# Reshaping a minibinder against a CYTH domain

The binder covers a patch of the target where β-strands lie beside a helix, with hydrophobic side chains in the middle and polar loop residues at the rim. The target is a CYTH domain-containing protein from Rhodospirillales.

Target sequence: MALEIERRFLVRKDVRHLCRAGVRILQGYLPSDGVSTVRVRIAEERATLTIKSLKRGACREELEYPLALDYARRILRHSCEGRVIEKTRYRHCQDGLCWEIDVFHGENAGLVIAEVELDTPDQTVPLPDWIGAEVTTLRAYGNSALSRAPIRRWSAAAA

The binder is a 91-residue miniprotein that meets this surface with its second and third helices.

Starting sequence: GKSKGSGIDFEAIERRLLALKRNKPKDYKEFLILLIETLALSPNRKINRILTRMIGSVNEASINRKDPEKKNRYISVVKQLFEELKKEAAK

This is the structural model for those sequences.
Amino acid sequence: MALEIERRFLVRKDVRHLCRAGVRILQGYLPSDGVSTVRVRIAEERATLTIKSLKRGACREELEYPLALDYARRILRHSCEGRVIEKTRYRHCQDGLCWEIDVFHGENAGLVIAEVELDTPDQTVPLPDWIGAEVTTLRAYGNSALSRAPIRRWSAAAA
Amino acid sequence: GKSKGSGIDFEAIERRLLALKRNKPKDYKEFLILLIETLALSPNRKINRILTRMIGSVNEASINRKDPEKKNRYISVVKQLFEELKKEAAK
């Protein structure tokens, strides 16, 4: 059984011509003492809560629960302390792979990240010409990190 | 019906905490749902942080339910946080 194996890349070109029927995503992260990551997400008027364990190793358990939309909206407004990501997700399939292209909004506006889910860790990924640097292991580009330190606040913007 | 005061149903939380003695996956899930709903209705930031820590610790206890020593350590943390929750809500 394949684990969720995902590679993430910056997008280096305008890909709006690839972006059709996007899904608006609003997600927030509850403050954490490093025990578990708790995330609330609203997409297409459906809300979910995701809890990711701190388990050691290559795997973290993910538990997902449906959540009443009212509760999700209240949590995002009042319980995340501003740690909220807004993005639109598009699906684009090319060369037998399906890419998720995330166009970020708000304080992360200008950031576009493409993700591809693989069947195996060593699967060859033909990289289209719009793919830039790989950021799979760069934590600053993770959604949780971007919720706390959005790109508008990176040192280049301050200087 | 929820309890008066802070809007937190402490009796429901206590019942769900005690139900964890059965150590069934369902009991952990029902407790997590109650804590999440309580968080959505929470009156302030301090309460939110305590509830968030409870949610994380209940989840870790659930993940470790087949290791009684680890599981019980996380349940002890939940019990301690529940006392903190009651104290904070009484302010």
């Amino acid at each position: 059984m394949a684990l969720e194996i995902e590679r993430r890349f910056l997008v280096r070109k305008d890909v709006r011509h690839l972006c059709r029927a996007g899904v608006r995503i609003l997600q927030g992260y509850l403050p954490s003492d490093g025990v578990s990551t708790v995330r609330v997400r609203i997409a297409e008027e459906r809300a979910t809560l995701t809890i990711k364990s701190l388990k050691r190793g290559a795997c973290r358990e993910e538990l997902e629960y449906p959540l009443a939309l009212d509760y999700a909206r209240r949590i995002l407004r009042h319980s995340c302390e501003g740690r909220v990501i807004e993005k639109t997700r598009y699906r684009h399939c090319q060369d037998g792979l399906c890419w998720e292209i995330d166009v970020f909004h708000g304080e992360n506006a200008g950031l576009v990240i493409a993700e591809v889910e693989l069947d195996t860790p060593d699967q060859t990924v033909p990289l289209p010409d719009w793919i830039g640097a790989e950021v799979t292991t760069l934590r600053a580009y993770g959604n949780s990190a971007l919720s706390r330190a959005p790109i508008r606040r990176w040192s280049a913007a301050a200087a | 019906g929820k309890s008066k005061g802070s809007g937190i149903d402490f009796e429901a939380i206590e019942r769900r905490l005690l139900a964890l003695k059965r150590n069934k996956p369902k009991d952990y899930k029902e407790f997590l749902i109650l804590l999440i709903e309580t968080l959505a209705l929470s009156p302030n930031r301090k309460i939110n942080r305590i509830l968030t820590r409870m949610i994380g610790s209940v989840n870790e206890a659930s993940i470790n339910r087949k290791d009684p020593e680890k599981k019980n350590r996380y349940i002890s943390v939940v019990k301690q946080l529940f006392e903190e929750l009651k104290k904070e809500a009484a302010k």

All structures here are predicted, and each effect comes from comparing computed interfaces, with nothing measured. Every mutant is made from, and judged against, the best design so far, called the parent sequence. Replacements always refer to the binder.

## The two contact helices

The first mutant combines L32Y and E60T. Binder Leu32 rests on target Ile51, while binder Glu60 hydrogen-bonds to the target's Ser36 and Leu54 backbone. After these replacements, the binder is predicted to bind far more loosely. No reliable pose emerges, so crowding by tyrosine and the short reach of threonine both remain possible causes.

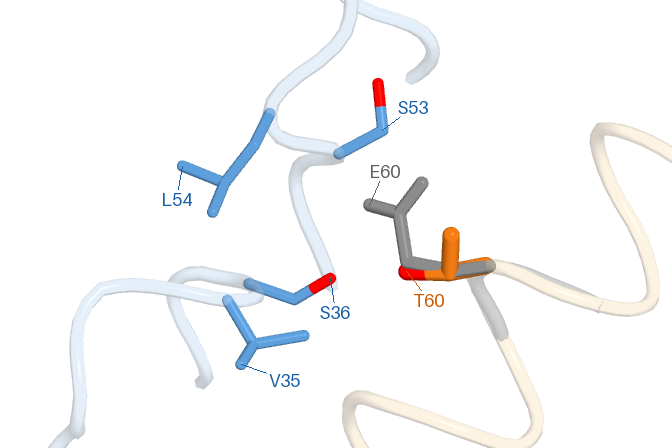
E60T laid onto the earlier pose, with the old side chain gray, the new one orange, and target Val35, Ser36, Ser53 and Leu54 blue. The close-ups each come from a single predicted structure, whose polar contacts are dashed; only those that persist from model to model count as bonds in the text.

Next come E37A and R53M. Binder Glu37 lies against target Tyr71, and binder Arg53 forms a salt bridge with target Asp33. When you put both into the binder, predicted affinity falls. Ala37 makes no lasting contact, and Met53 moves to target Ser32 and Val35. The lost salt bridge may matter, but the two effects cannot be separated.

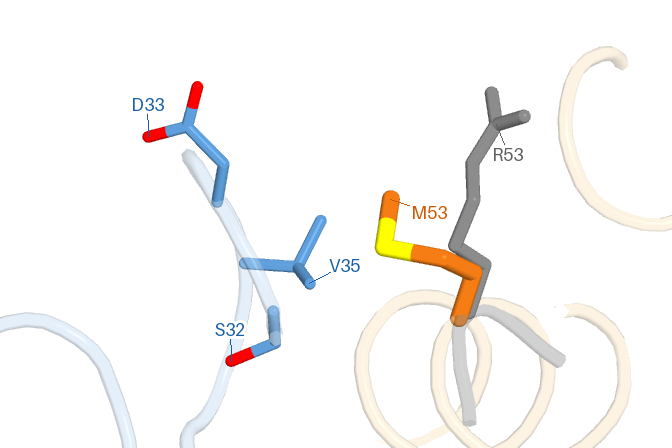
R53M beside target Ser32, Asp33 and Val35.

I36Y and S57Y alter binder Ile36, which sits on target Leu49, and binder Ser57, which grazes target Val35. Basically, the pair pushes predicted binding sharply downward. The binder can no longer be placed with confidence, perhaps because one or both rings are too bulky.

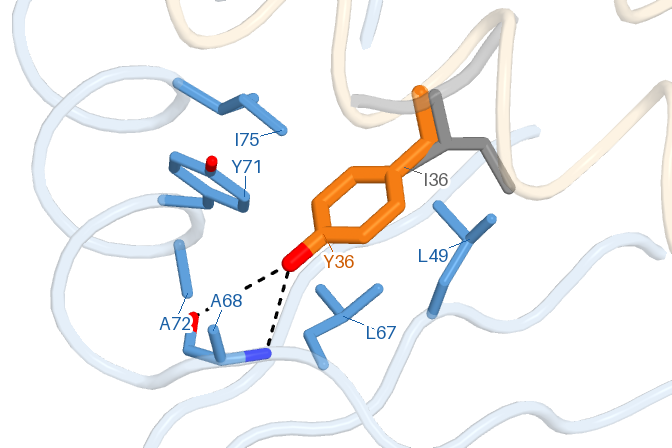
I36Y among target Leu49, Leu67, Tyr71 and Ile75.

K29R and E37D preserve charge at two helix 2 positions, which touch target Tyr65 and Tyr71 respectively. After this pair, the binder is predicted to bind tighter, and the mutant becomes the parent sequence. Both new side chains only brush their partners. On helix 3, however, Ile55 gains a contact with target Ile51, and Asn59 and Glu60 gain contacts with target Ser36. The binder may settle differently, though neither replacement can be credited alone.

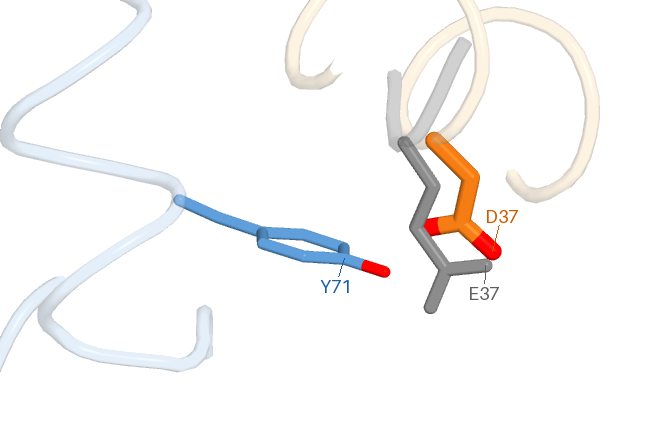
E37D next to target Tyr71.

## Helix 2 and the target's tyrosines

A40E and I63M change binder Ala40, nestled against target Tyr71 and Ile75, and binder Ile63, which touches target Ser53, Arg56 and Glu61. With both in the binder, modelled affinity falls. Glu40 trades target Ile75 for Leu67, and Met63 loses target Arg56. A long, charged residue may suit alanine's hydrophobic niche poorly, but methionine could also contribute.

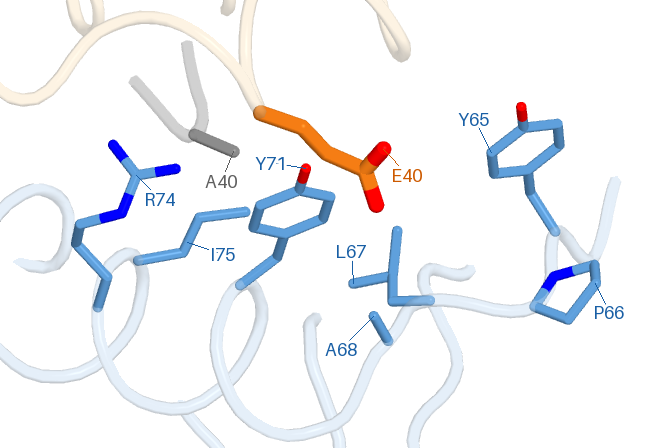
A40E near target Leu67, Tyr71, Arg74 and Ile75.

L41T puts a smaller, polar residue where binder Leu41 leans on target Tyr71. Basically, it moves predicted binding nowhere, and the parent sequence stays. Thr41 still reaches the ring, suggesting that this contact does not require leucine, although binder Leu32 loses touch with target Ile51.

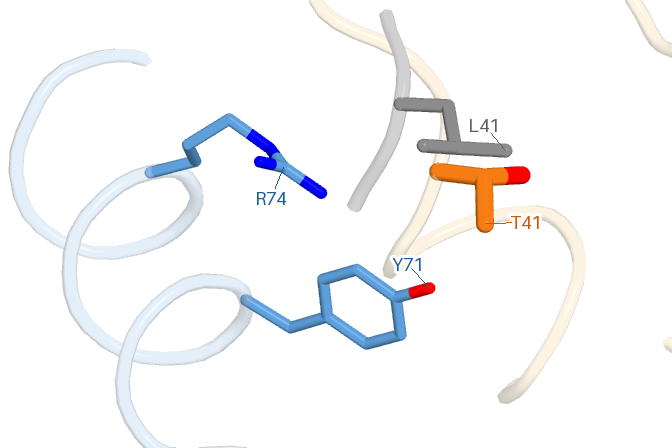
L41T beside target Tyr71 and Arg74.

I33P replaces a helix 2 isoleucine that contacts target Tyr65. After I33P, the binder is expected to bind tighter, and the proline joins the parent sequence. Pro33 touches the same tyrosine, so contacts do not explain the gain. Proline restricts the backbone and usually disrupts helices, but here it might favor a local shape that fits the target.

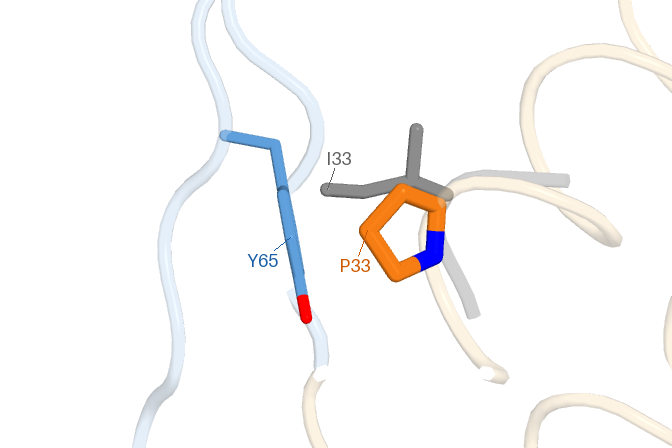
I33P against target Tyr65.

## Across the target's strands and loops

G56A adds a methyl group where binder Gly56 skims target Val35 and Ser36. When you put it into the binder, predicted affinity holds, and glycine stays. Ala56 sits more fully against both residues, but binder Asn59 and Glu60 each lose a contact with target Ser36. Gains and losses may cancel.

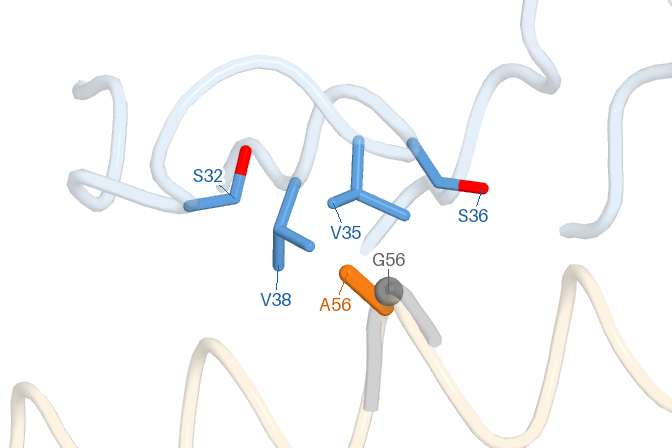
G56A near target Ser32, Val35, Ser36 and Val38.

L39Y and I63L change binder Leu39, which meets target Leu30, and binder Ile63, which meets target Ser53 and Glu61. Together they push expected binding steeply downward. There is no dependable pose to inspect. Tyrosine may crowd the hydrophobic patch, but leucine's different branching cannot be ruled out.

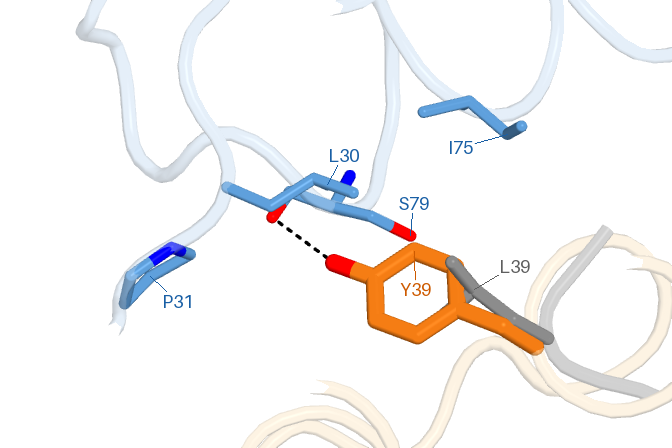
L39Y among target Leu30, Pro31, Ile75 and Ser79.

N59D turns an amide into a carboxylate where binder Asn59 hydrogen-bonds to target Ser36 and lies against target Ile51. After N59D, the binder is predicted to bind much more loosely. Asp59 keeps those contacts, while binder Glu60 loses its bond to the target's Ser36 backbone. A plausible cost is stripping water from a charge beside a hydrophobic residue, even though the shape hardly changes.

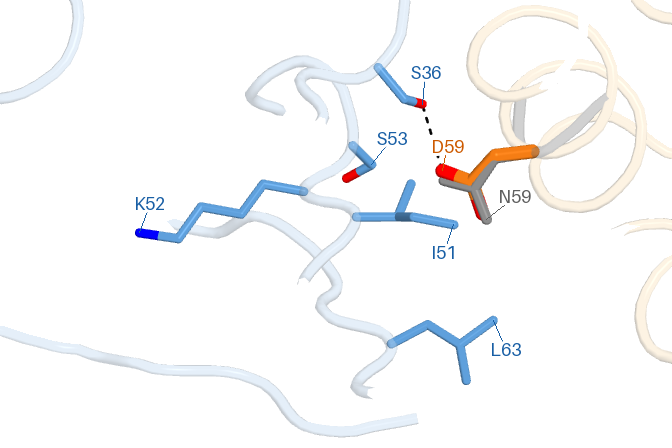
N59D beside target Ser36, Ile51 and Ser53.

E60D and I63V each remove one carbon. Binder Glu60 touches target Val35 and hydrogen-bonds to target Ser36 and Leu54, while binder Ile63 contacts target Ser53 and Glu61. When you put both into the binder, computed affinity falls a long way. Asp60 keeps a bond to target Ser36 but loses both bonds to the target backbone, and Val63 scarcely reaches its partners. Aspartate may be too short to span the gap.

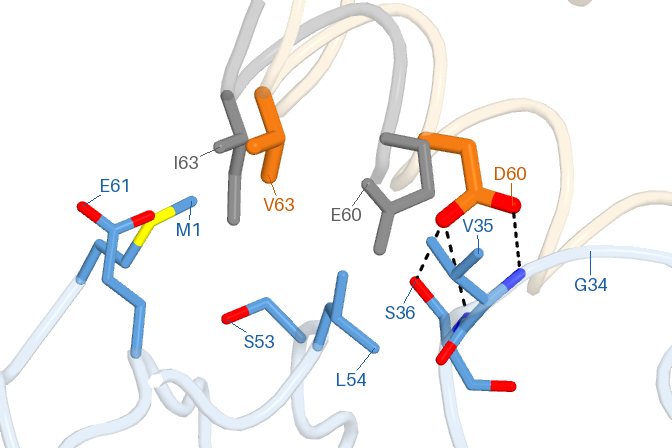
E60D and I63V facing target Val35, Ser36, Ser53, Leu54 and Glu61.

I36L shifts a branch in binder Ile36, which rests on target Leu49 and Tyr65. Basically, I36L pushes predicted binding far downward, leaving no trustworthy pose. Since leucine matches isoleucine in size, and the Tyr36 mutant also fares badly, this site probably depends on exact shape.

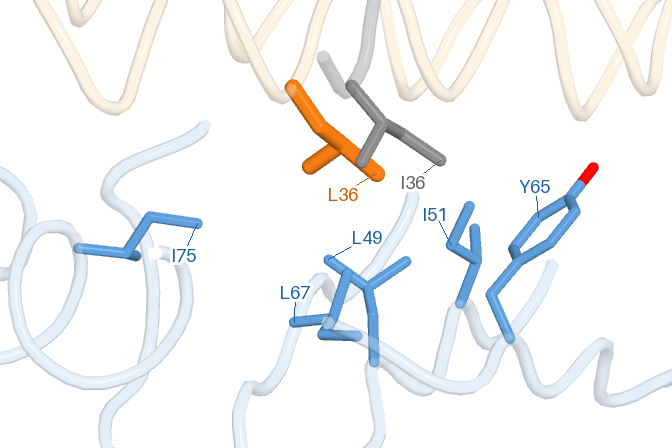
I36L among target Leu49, Ile51, Tyr65, Leu67 and Ile75.

I63V now comes alone, trimming the isoleucine that touches target Ser53 and Glu61. After this replacement, the binder is predicted to bind tighter, and valine enters the parent sequence. Val63 keeps both contacts and adds a backbone hydrogen bond with target Arg56, perhaps because it allows a closer approach. This points to E60D as the damaging half of the earlier pair.

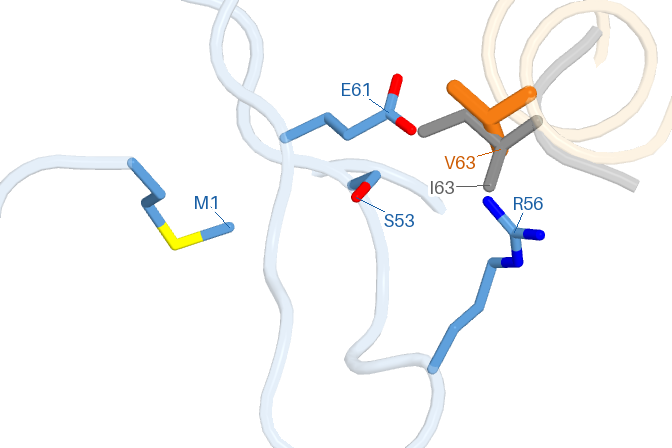
I63V beside target Ser53, Arg56 and Glu61.

G56A returns in the new parent sequence, where binder Gly56 makes a backbone hydrogen bond with target Ser36. With alanine in place, predicted affinity holds, and it is not kept. Ala56 retains the bond and touches target Val35 and Ser36, but binder Glu60 again loses its bond to that serine's backbone, possibly offsetting the gain.

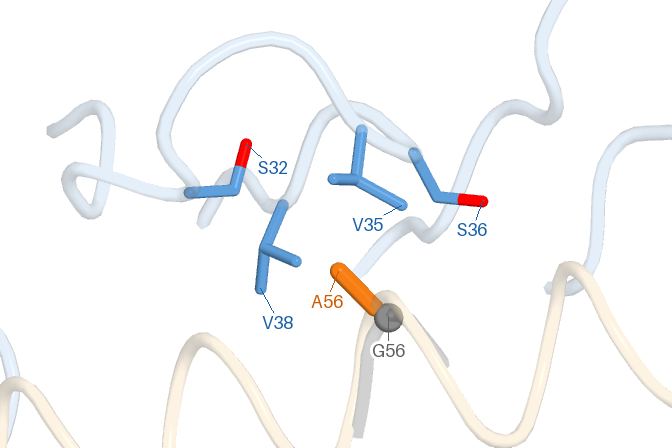
G56A with target Ser32, Val35, Ser36 and Val38.

## In and around the binding face

K4P changes a binder loop lysine that has no stable contact with the target. Basically, it leaves modelled binding where it is and is set aside. Pro4 finds no partner either, which probably explains the result.

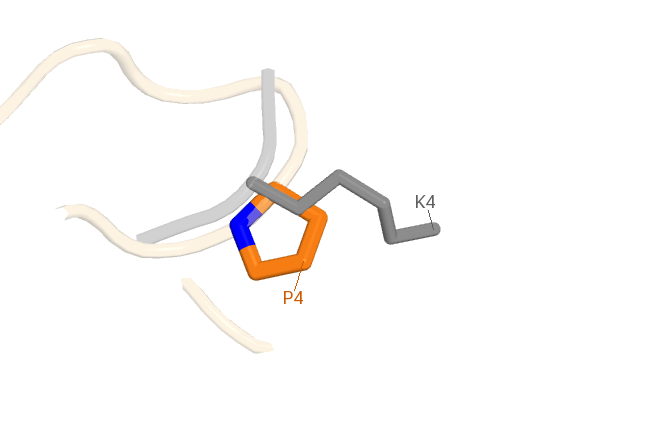
K4P, with no target residue close enough to draw.

The next mutant joins K4P, away from the interface, with G56A, at the glycine bonded to target Ser36. After both, the binder is expected to bind as before, and neither is carried forward. Pro4 stays free, while Ala56 again gains packing as binder Glu60 loses a bond. Two neutral replacements appear to stay neutral together.

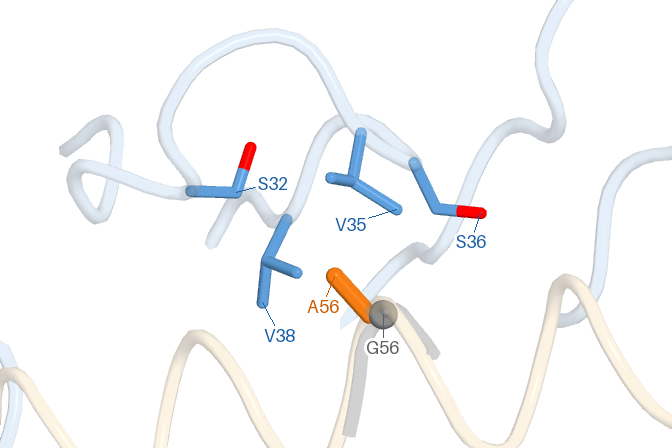
G56A in the double mutant, near target Ser32, Val35, Ser36 and Val38.

A40R and V63M enlarge binder Ala40, against target Tyr71 and Ile75, and binder Val63, against target Ser53, Arg56 and Glu61. When you put them into the binder, expected affinity falls sharply. Arg40 loses target Ile75, and Met63 lacks the bond to target Arg56. Bulk may be the problem at either site, since both mutants that enlarge Ala40 also carry Met63.

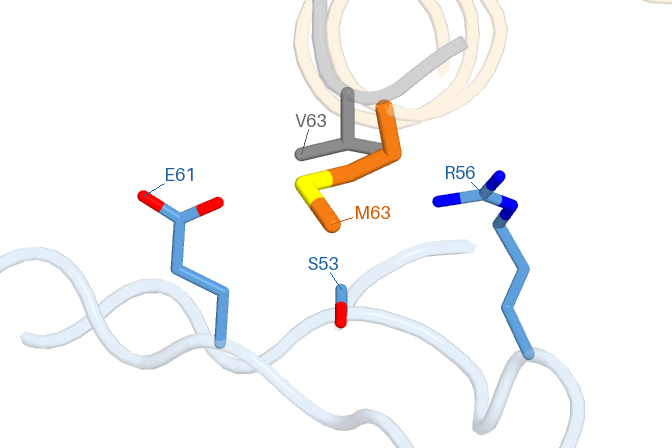
V63M beside target Ser53, Arg56 and Glu61.

R73Y replaces a helix 4 arginine with no persistent target contact. Basically, it pushes predicted binding neither up nor down, and the parent sequence stands. Tyr73 also makes no lasting contact, presumably because it lies outside the interface.

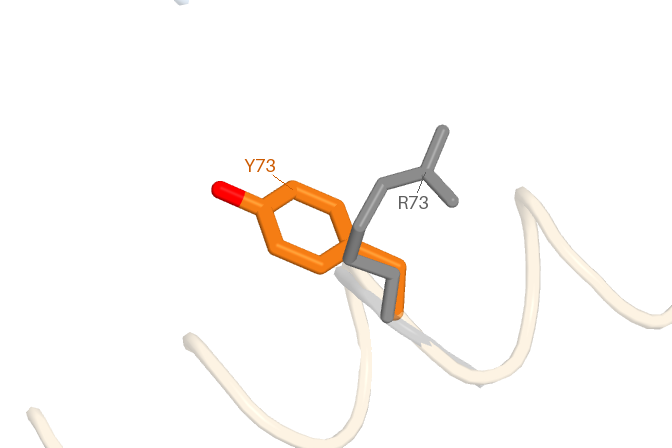
R73Y, with no target residue near enough to show.

## What this surface wants

The best design carries K29R, I33P, E37D and I63V. It is predicted to bind far better than the start, with a confidently modelled interface.

Final sequence: GKSKGSGIDFEAIERRLLALKRNKPKDYREFLPLLIDTLALSPNRKINRILTRMIGSVNEASVNRKDPEKKNRYISVVKQLFEELKKEAAK

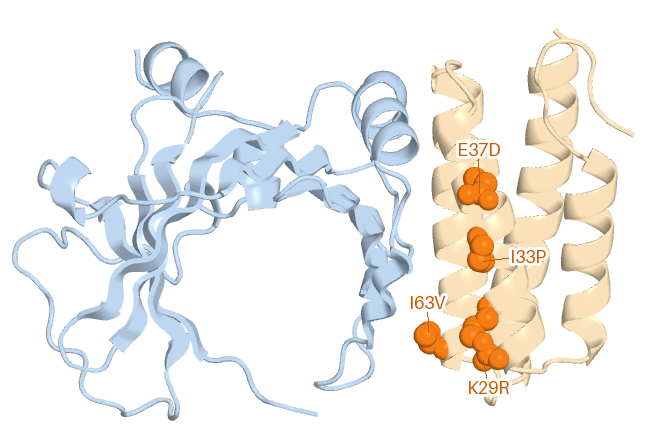
The final complex, with the target pale blue, the binder pale orange and the side chains that differ from the start as orange spheres.

On helix 2, the predictions favor a closely fitted hydrophobic face: binder Leu32, Pro33, Ile36, Leu39 and Ala40 cover target Leu30, Leu49, Ile51, Tyr65, Tyr71 and Ile75. They favor proline at 33, isoleucine at 36 and probably a small residue at 40, with Arg29 and Asp37 supported only as a pair.

On helix 3, they favor neutral Asn59, a glutamate at 60 that reaches the target's loop backbone, and compact Val63. Binder Asn48 and Arg49 add polar links to target Ser79 and Glu81, though neither is varied. The replacements at binder positions 4, 41, 56 and 73 make little difference. The predictions argue against a negative charge at 59, a shorter side chain at 60, leucine at 36 and, less certainly, tyrosines in the hydrophobic face or long side chains at 40 and 63.